Scientist: The target is a nicotinamide-nucleotide amidohydrolase family protein from an Actinomycetota bacterium, possibly just one domain of it. The binder is a nanobody, numbered sequentially rather than by an antibody scheme.

Target sequence: MTEPSVATALIDSLRQSGLKLAVAESLTGGQVAAAIVDVPGASDVFLGGVVAYATAAKTGMLGLSPALLESRGAVDADVAAEMARSCAERFATSCGVSKDRVLGLSSTGVAGPASQDGKPAGTVYVAACLGESIQVLDFHFEGDRNQVREQATQSALGLAVSLLRQL

Starting nanobody: EVQLVESGGGLVQPGGSLRLSCVGSGRFFELYALGWYRQAPGQEPEFLARIFVYNYAIYADSVKGRFTISRDLAKSTVYLQMDYLKPEDTAVYYCNAQLLGLSRRAWGQGTQVTVSS

Co-folded model of the target and the binder:
């Protein structure tokens, strides 16, 4: 028997828990949202997402502190955490859903080949936020630009599944 | 704390195969990203493969097509199947797990693989 994809598992878990999903992406460029939408029935749980690719867009679209971004750069654990928290809150407000019922999921990192903010290519942070629970994972992925982005996508989805299993 | 123990190393002839095992503690083994690395004397560790939840796997170019990572949740074990082995594959092989929490990882003690006539 074939295991479901991580995106299918995530959607099933969200549905069973009565939860919704919002994503905030940087280096993954919409791949997380696309993997979610590939699953039939994703609209039952998926509210949407933001690709906040430019650093300024993280402030403008997600309300991240300019001071945080200036001091830490865009590739940072606290930035990933705030991206997840903010997208959950903003989509909850926009869609009329309690923020405690929206899982926020984020990704930021250096796809390469060049380094960024003193971080080598392959540096990735993913974060998941539900209510007051926030988890961040860090990775150093090998591979070319697209392989780094693909691993980041799988890691973000996997973190979301992991967080839900701990509830 | 997760503890990892590798086994399955040994001496093998060029062109041969070995299957390495890494047994981990904890019933939630599938929740970790699990990987294999190797290190030859005087060299930096080399990433080989990583497996994520729901059997998504990624491989270093140097071993793609020859090595296969897999897991058995009932046995809390991750495997590295190594086919078409070459003398260049001689190294100590380590498994590693990414734990929940920032920068938290567990490493095994390693198992020696020697590919020689």

Where is the site?

Colleague: It spans the target's last helix, the neighboring strand and the start of the first helix. All structures and outcomes here are computed, not measured. Each variant mutates the reference, the best nanobody so far, and is compared with it.

Scientist: Does phenylalanine in place of Tyr54, with arginine in place of Gly101, improve predicted binding, or is it a liability?

Colleague: It's a large liability. In CDR2, Tyr54 lies against the target's Glu3 to Val6 and Ala9, and hydrogen-bonds to its Arg165. Gly101 in CDR3 only grazes the target. The variant has no reliable pose, and either mutation could be responsible.

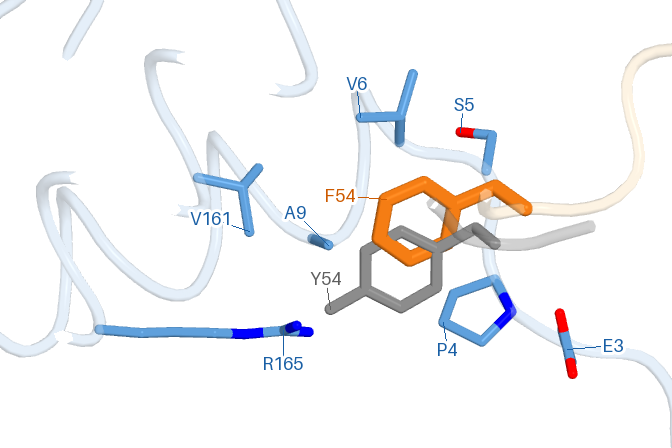
Phenylalanine in place of Tyr54 near the target's Val6 and Arg165, with the old side chain gray, the new orange and target residues blue. The close-ups each come from a single predicted structure, whose polar contacts are dashed; the text counts only contacts that most of the models share.

Scientist: True or false: serine in place of Leu31, with tryptophan in place of Gln98, would cost binding.

Colleague: True, predicted binding drops. Leu31 in CDR1 rests on the target's Ser162, and Gln98 in CDR3 on its Phe139. Serine offers less surface and tryptophan may crowd the strand, but the variant's placement is too uncertain to tell.

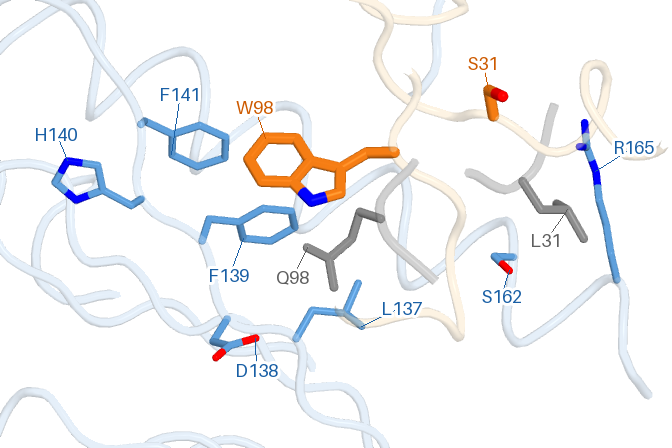
Serine in place of Leu31 and tryptophan in place of Gln98, with the target's Ser162 and Phe139.

Scientist: What is the net effect of phenylalanine in place of Tyr56?

Colleague: A predicted loss. This CDR2 tyrosine hydrogen-bonds to the target's Glu150 and leans on its Gln154. Phenylalanine cannot make that bond, which may matter in this design, though no dependable pose emerges.

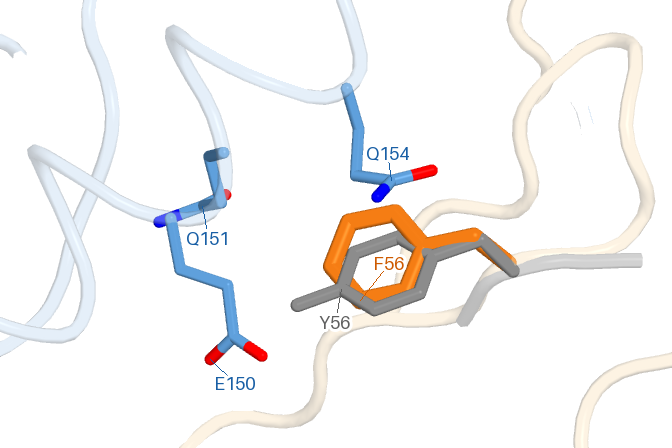
Phenylalanine in place of Tyr56, laid onto the reference pose beside the target's Glu150 and Gln154.

Scientist: Is phenylalanine in place of Leu100 a downgrade?

Colleague: Yes, a predicted downgrade. Leu100 in CDR3 only brushes the target around Leu137 and Ser162. A rigid ring may fit poorly between strand and helix, but the docking is unresolved.

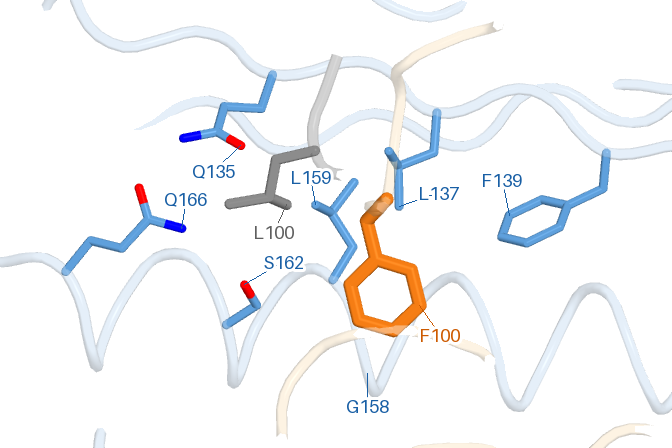
Phenylalanine in place of Leu100, laid onto the reference pose near the target's Leu137 and Ser162.

Scientist: Does glutamine in place of Glu30, with threonine in place of Asn55, help or hurt?

Colleague: It's predicted to hurt badly. Glu30 in CDR1 forms a salt bridge with the target's Arg165, and Asn55 in CDR2 hydrogen-bonds to its Glu3. Glutamine lacks the charge and threonine changes the reach, but with no settled pose I can't separate their effects.

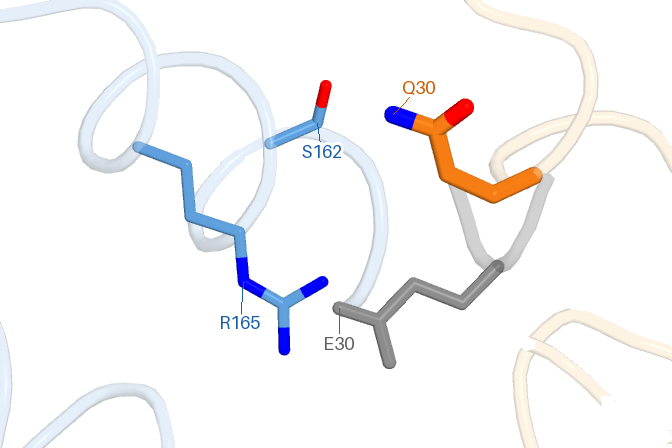
Glutamine in place of Glu30, with the target's Ser162 and Arg165.

Scientist: True or false: histidine in place of Ile58, with serine in place of Leu100, would weaken binding.

Colleague: True, and the predicted loss is large. Ile58 in CDR2 sits against the target's Gln151, while Leu100 makes only glancing contact. Both mutations trade hydrophobic side chains for more polar ones, a possible cause, and the complex becomes uncertain.

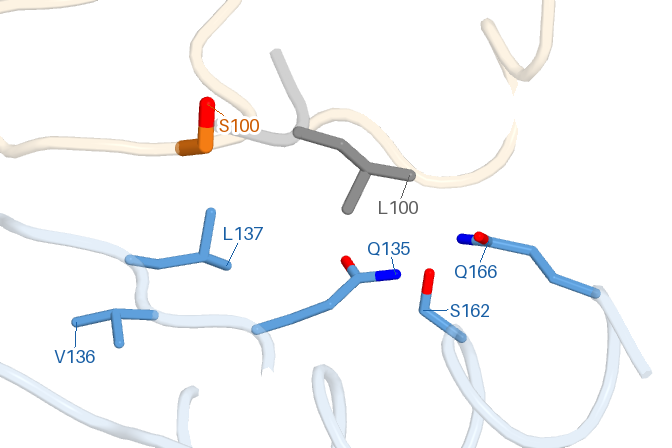
Serine in place of Leu100, laid onto the reference pose near the target's Leu137 and Ser162.

Scientist: What is the net effect of alanine in place of Asn55, with asparagine in place of Arg105?

Colleague: A large predicted loss. Arg105 in CDR3 holds the target's Asp138 by a salt bridge and a hydrogen bond to its backbone. Asparagine is shorter and neutral, and alanine cannot reproduce Asn55's bond to the target's Glu3. Either could explain why no convincing pose appears.

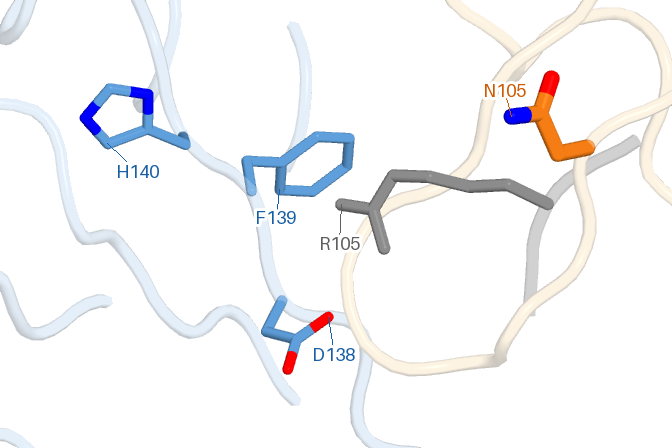
Asparagine in place of Arg105, with the target's Asp138, Phe139 and His140.

Scientist: Should leucine in place of Tyr56, with valine in place of Ile58, count as a downgrade?

Colleague: Yes, a steep one in the prediction. The original residues cover the target's Glu150, Gln151 and Gln154. Smaller side chains may cover that helix less well, although the variant can't be placed reliably.

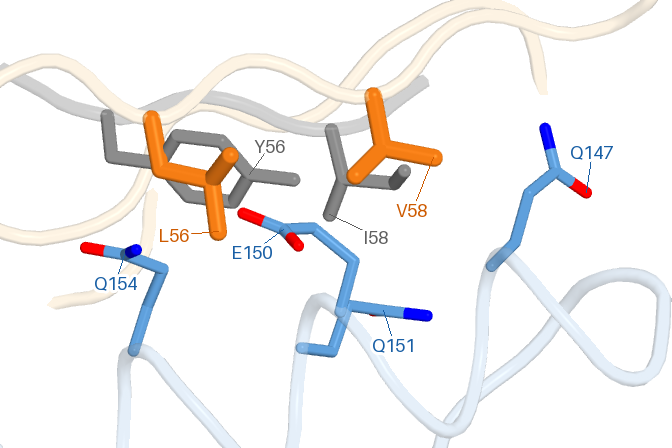
Leucine in place of Tyr56 and valine in place of Ile58, with the target's Glu150, Gln151 and Gln154.

Scientist: Is serine in place of Leu31, with phenylalanine in place of Leu102, an improvement or a liability?

Colleague: A predicted liability. Leu102 in CDR3 nestles against the target's Ala77, Tyr125 and Asp138, and the variant's pose is unresolved. Serine at 31 has now featured in both this loss and an earlier one, suggesting that leucine's contact with the target's Ser162 matters, without isolating it.

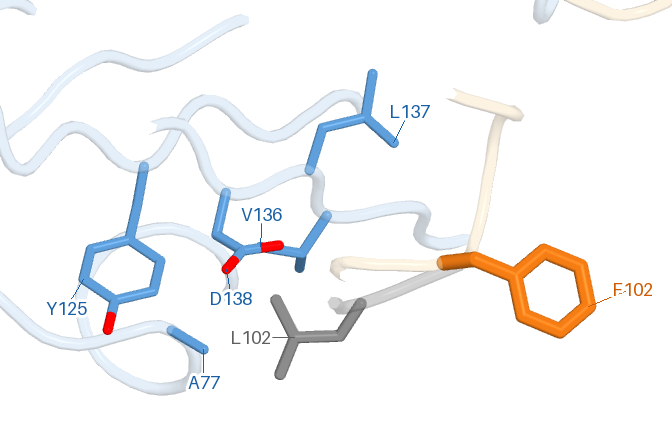
Phenylalanine in place of Leu102, laid onto the reference pose near the target's Ala77, Tyr125 and Asp138.

Scientist: True or false: phenylalanine in place of Tyr54, alone, would cost binding.

Colleague: True, predicted binding falls sharply. No trustworthy pose remains, and only a hydroxyl has gone, so I infer that the hydrogen bond to the target's Arg165 is important. This mutation could account for the first variant's loss by itself.

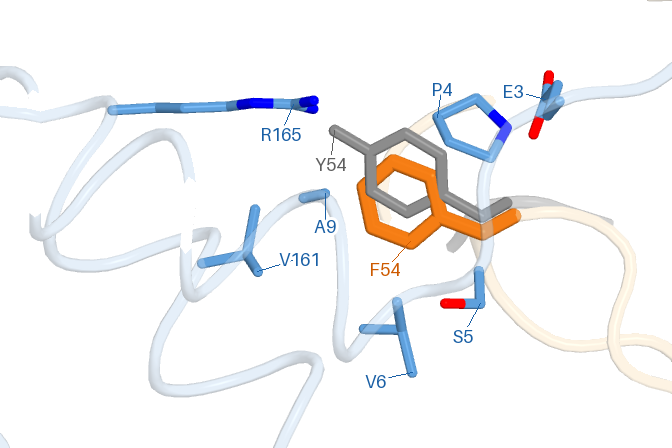
Phenylalanine in place of Tyr54, with the target's Val6, Ala9 and Arg165.

Scientist: What is the net effect of isoleucine in place of Ala33?

Colleague: A large predicted gain, and this becomes the reference. Alanine in CDR1 hardly reaches the target's Phe139, whereas isoleucine packs against the ring, plausibly filling a hydrophobic gap. The framework's Tyr37 also gains packing and a hydrogen bond with the target's Glu142, and Leu100 meets its Gly158, while Leu102 gives up its packing.

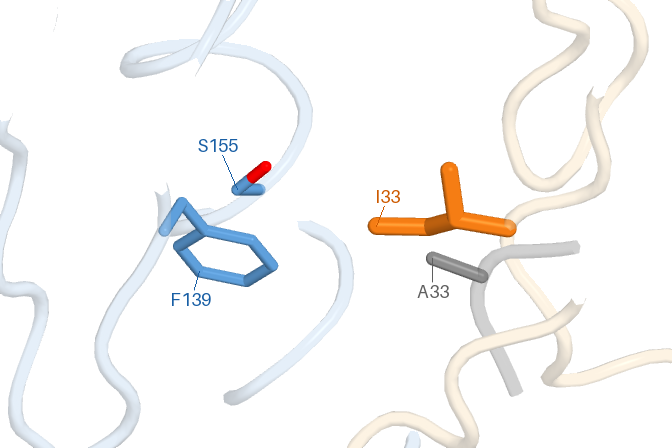
Isoleucine in place of Ala33, with the target's Phe139 and Ser155.

Scientist: Is valine in place of Phe52, with alanine in place of Ser103, a downgrade?

Colleague: Yes, a severe predicted downgrade. Phe52 in CDR2 spans the target's Phe141, Gln151 and Gln154, while Ser103 in CDR3 now merely skims the strand. Losing the ring seems the likelier cause, but the mutations come together and give no clear pose.

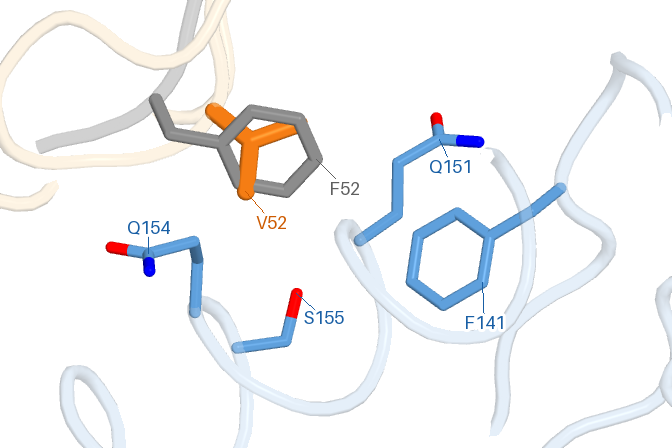
Valine in place of Phe52, with the target's Phe141, Gln151 and Gln154.

Scientist: Does valine in place of Ile33, with phenylalanine in place of Leu100, help or hurt?

Colleague: It's predicted to hurt greatly. The shorter valine loses steady contact with the target's Phe139. Phenylalanine still meets the target's Leu137 and adds Leu159 and Ser162, but loses leucine's packing on Gly158 and its backbone hydrogen bond to Ser162. Both mutations may contribute.

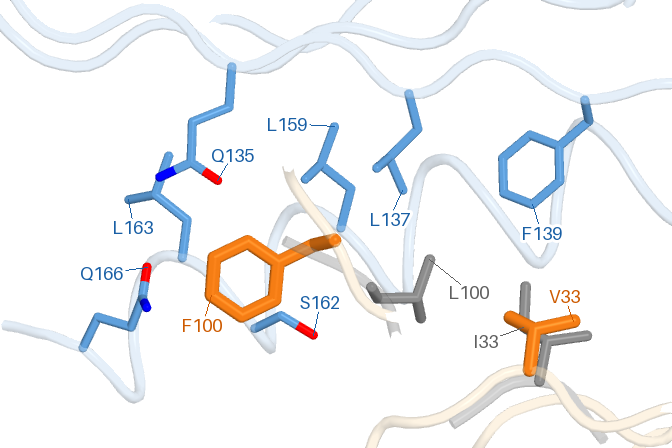
Valine in place of Ile33 and phenylalanine in place of Leu100, with the target's Leu137, Phe139 and Ser162.

Scientist: True or false: methionine in place of Val53, with phenylalanine in place of Tyr56, would cost binding.

Colleague: False; it gains predicted binding and becomes the reference. Valine in CDR2 scarcely meets the target, but the longer methionine lies on its Gly158 and Val161. Phe56 keeps the packing on the target's Glu150 and Gln154 without the hydrogen bond. Salt bridges from Glu30 to the target's Arg165 and from Arg71 to its Glu3 disappear. Phe56 alone was unfavorable earlier, so methionine may drive the gain, but the background has changed too.

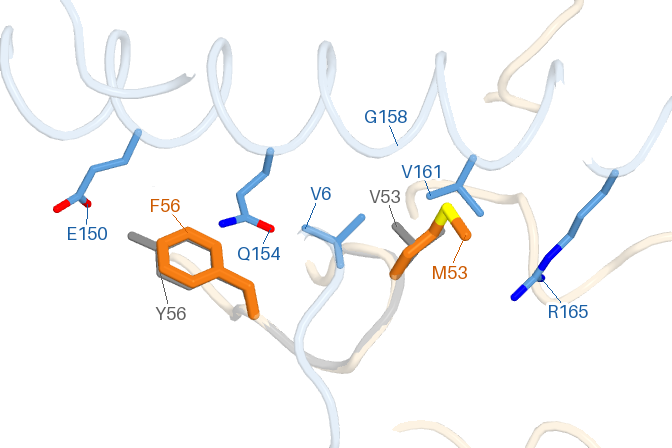
Methionine in place of Val53 and phenylalanine in place of Tyr56, with the target's Glu150, Gln154, Gly158 and Val161.

Scientist: What is the net effect of threonine in place of Ile58?

Colleague: Essentially none is predicted, so the reference stays. Threonine keeps contact with the target's Gln151 but loses Gln147. Glu30 regains its salt bridge, while Tyr37 loses packing on the target's Glu142. Those changes may offset each other.

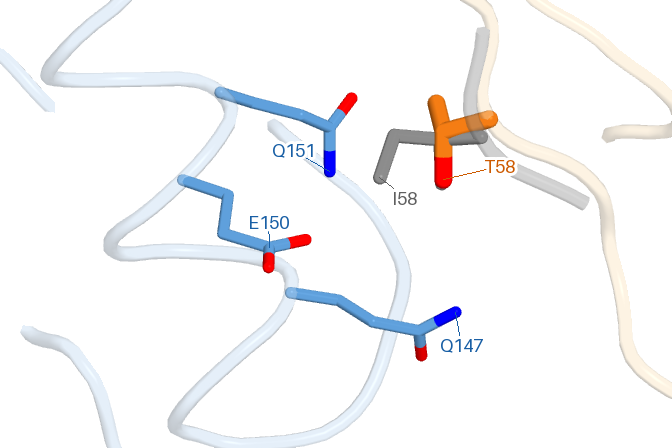
Threonine in place of Ile58, with the target's Gln147 and Gln151.

Scientist: Is aspartate in place of Glu30, with arginine in place of Gly101, a downgrade?

Colleague: No, a predicted upgrade, and both mutations carry forward. Asp30 forms a salt bridge with the target's Arg165, which glutamate only grazed in the reference. Arg101, like glycine, makes little contact. Arg105 recovers its bonds to the target's Asp138, though Leu100 slips off its Leu137. The salt bridges are a plausible explanation, but neither mutation is isolated.

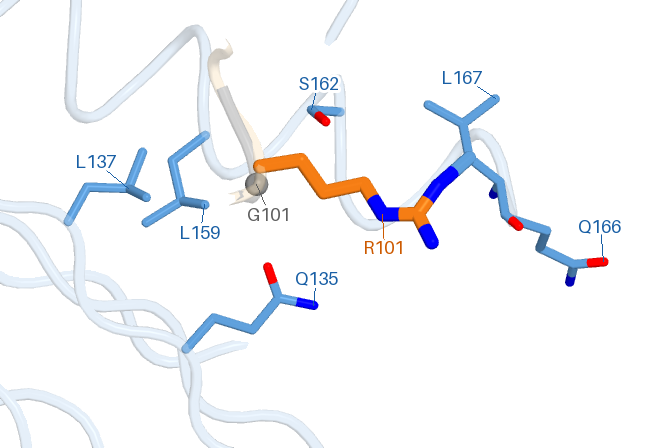
Arginine in place of Gly101, with the target's Gln135, Leu137 and Ser162.

Scientist: Does phenylalanine in place of Leu31, with serine in place of Leu102, improve binding, or is it a liability?

Colleague: It's a predicted liability. Phe31 meets the target's Ser162 and Arg165 just as leucine does, and either residue at 102 only brushes its Leu137. Those contacts don't explain the loss, but Arg105 releasing the target's Asp138 might.

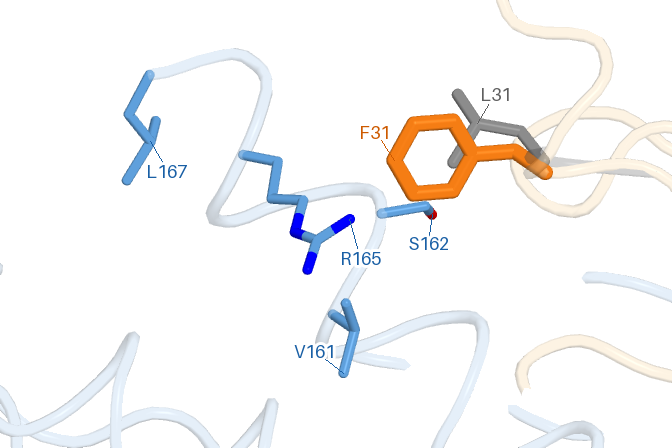
Phenylalanine in place of Leu31, with the target's Ser162 and Arg165.

Scientist: True or false: serine in place of Phe29, with phenylalanine in place of Leu31, would cost binding.

Colleague: True, predicted binding declines. Position 29 in CDR1 has no lasting target contact either way. Phe31 adds the target's Val161, and Met53 and Leu100 gain packing. However, Asp30 loses its salt bridge, Ile33 and Arg50 leave the target's Phe139 and Phe141, and Asp61 approaches its like-charged Asp144. Either mutation may be shifting the fit.

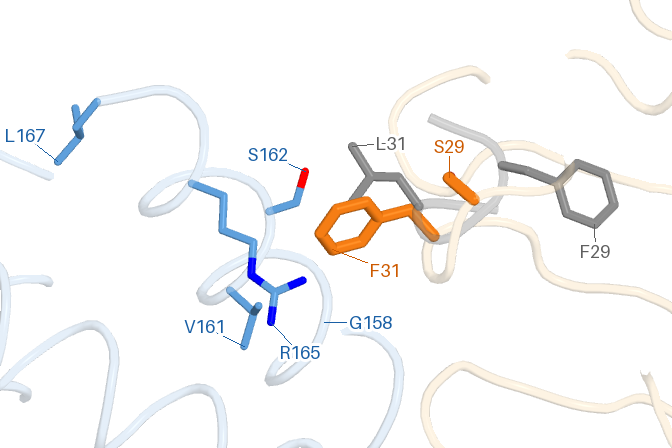
Serine in place of Phe29 and phenylalanine in place of Leu31, with the target's Val161, Ser162 and Arg165.

Scientist: Which design is best overall?

Colleague: The one carrying Asp30, Ile33, Met53, Phe56 and Arg101. It is predicted to bind far better than the start, with a confidently modelled interface.

Final nanobody: EVQLVESGGGLVQPGGSLRLSCVGSGRFFDLYILGWYRQAPGQEPEFLARIFMYNFAIYADSVKGRFTISRDLAKSTVYLQMDYLKPEDTAVYYCNAQLLRLSRRAWGQGTQVTVSS

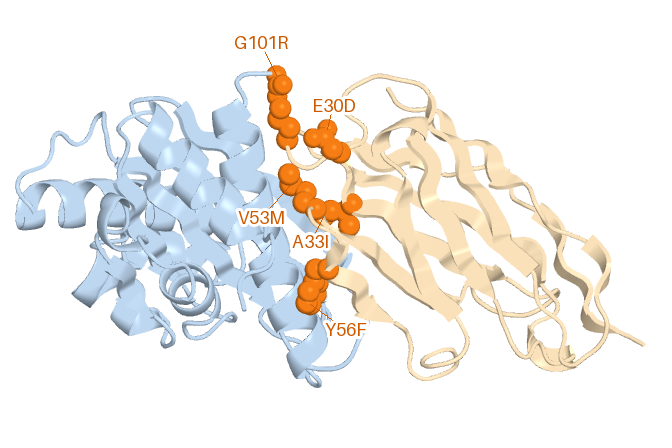
The final complex, with the target pale blue, the binder pale orange and side chains differing from the start as orange spheres.

Scientist: What does this target want from a binder?

Colleague: The predictions favor a hydrophobic center, with isoleucine at 33 reaching the target's Phe139, the clearest single gain, and Phe52 on its Phe141. Along the target's last helix they favor leucines at 31 and 100, methionine at 53 and a ring at 56, while 58 accepts isoleucine or threonine.

Around that center they favor polar partners: Asp30 and Tyr54's hydroxyl for the target's Arg165, Arg105 for its Asp138, and Tyr37 and Arg50 for its Glu142.

They disfavor removing Tyr54's hydroxyl or putting phenylalanine at 100. With less certainty, because the mutations came in pairs, they also disfavor shrinking 33 or 52, replacing Leu31 with serine or phenylalanine, and removing the charge at 30 or 105.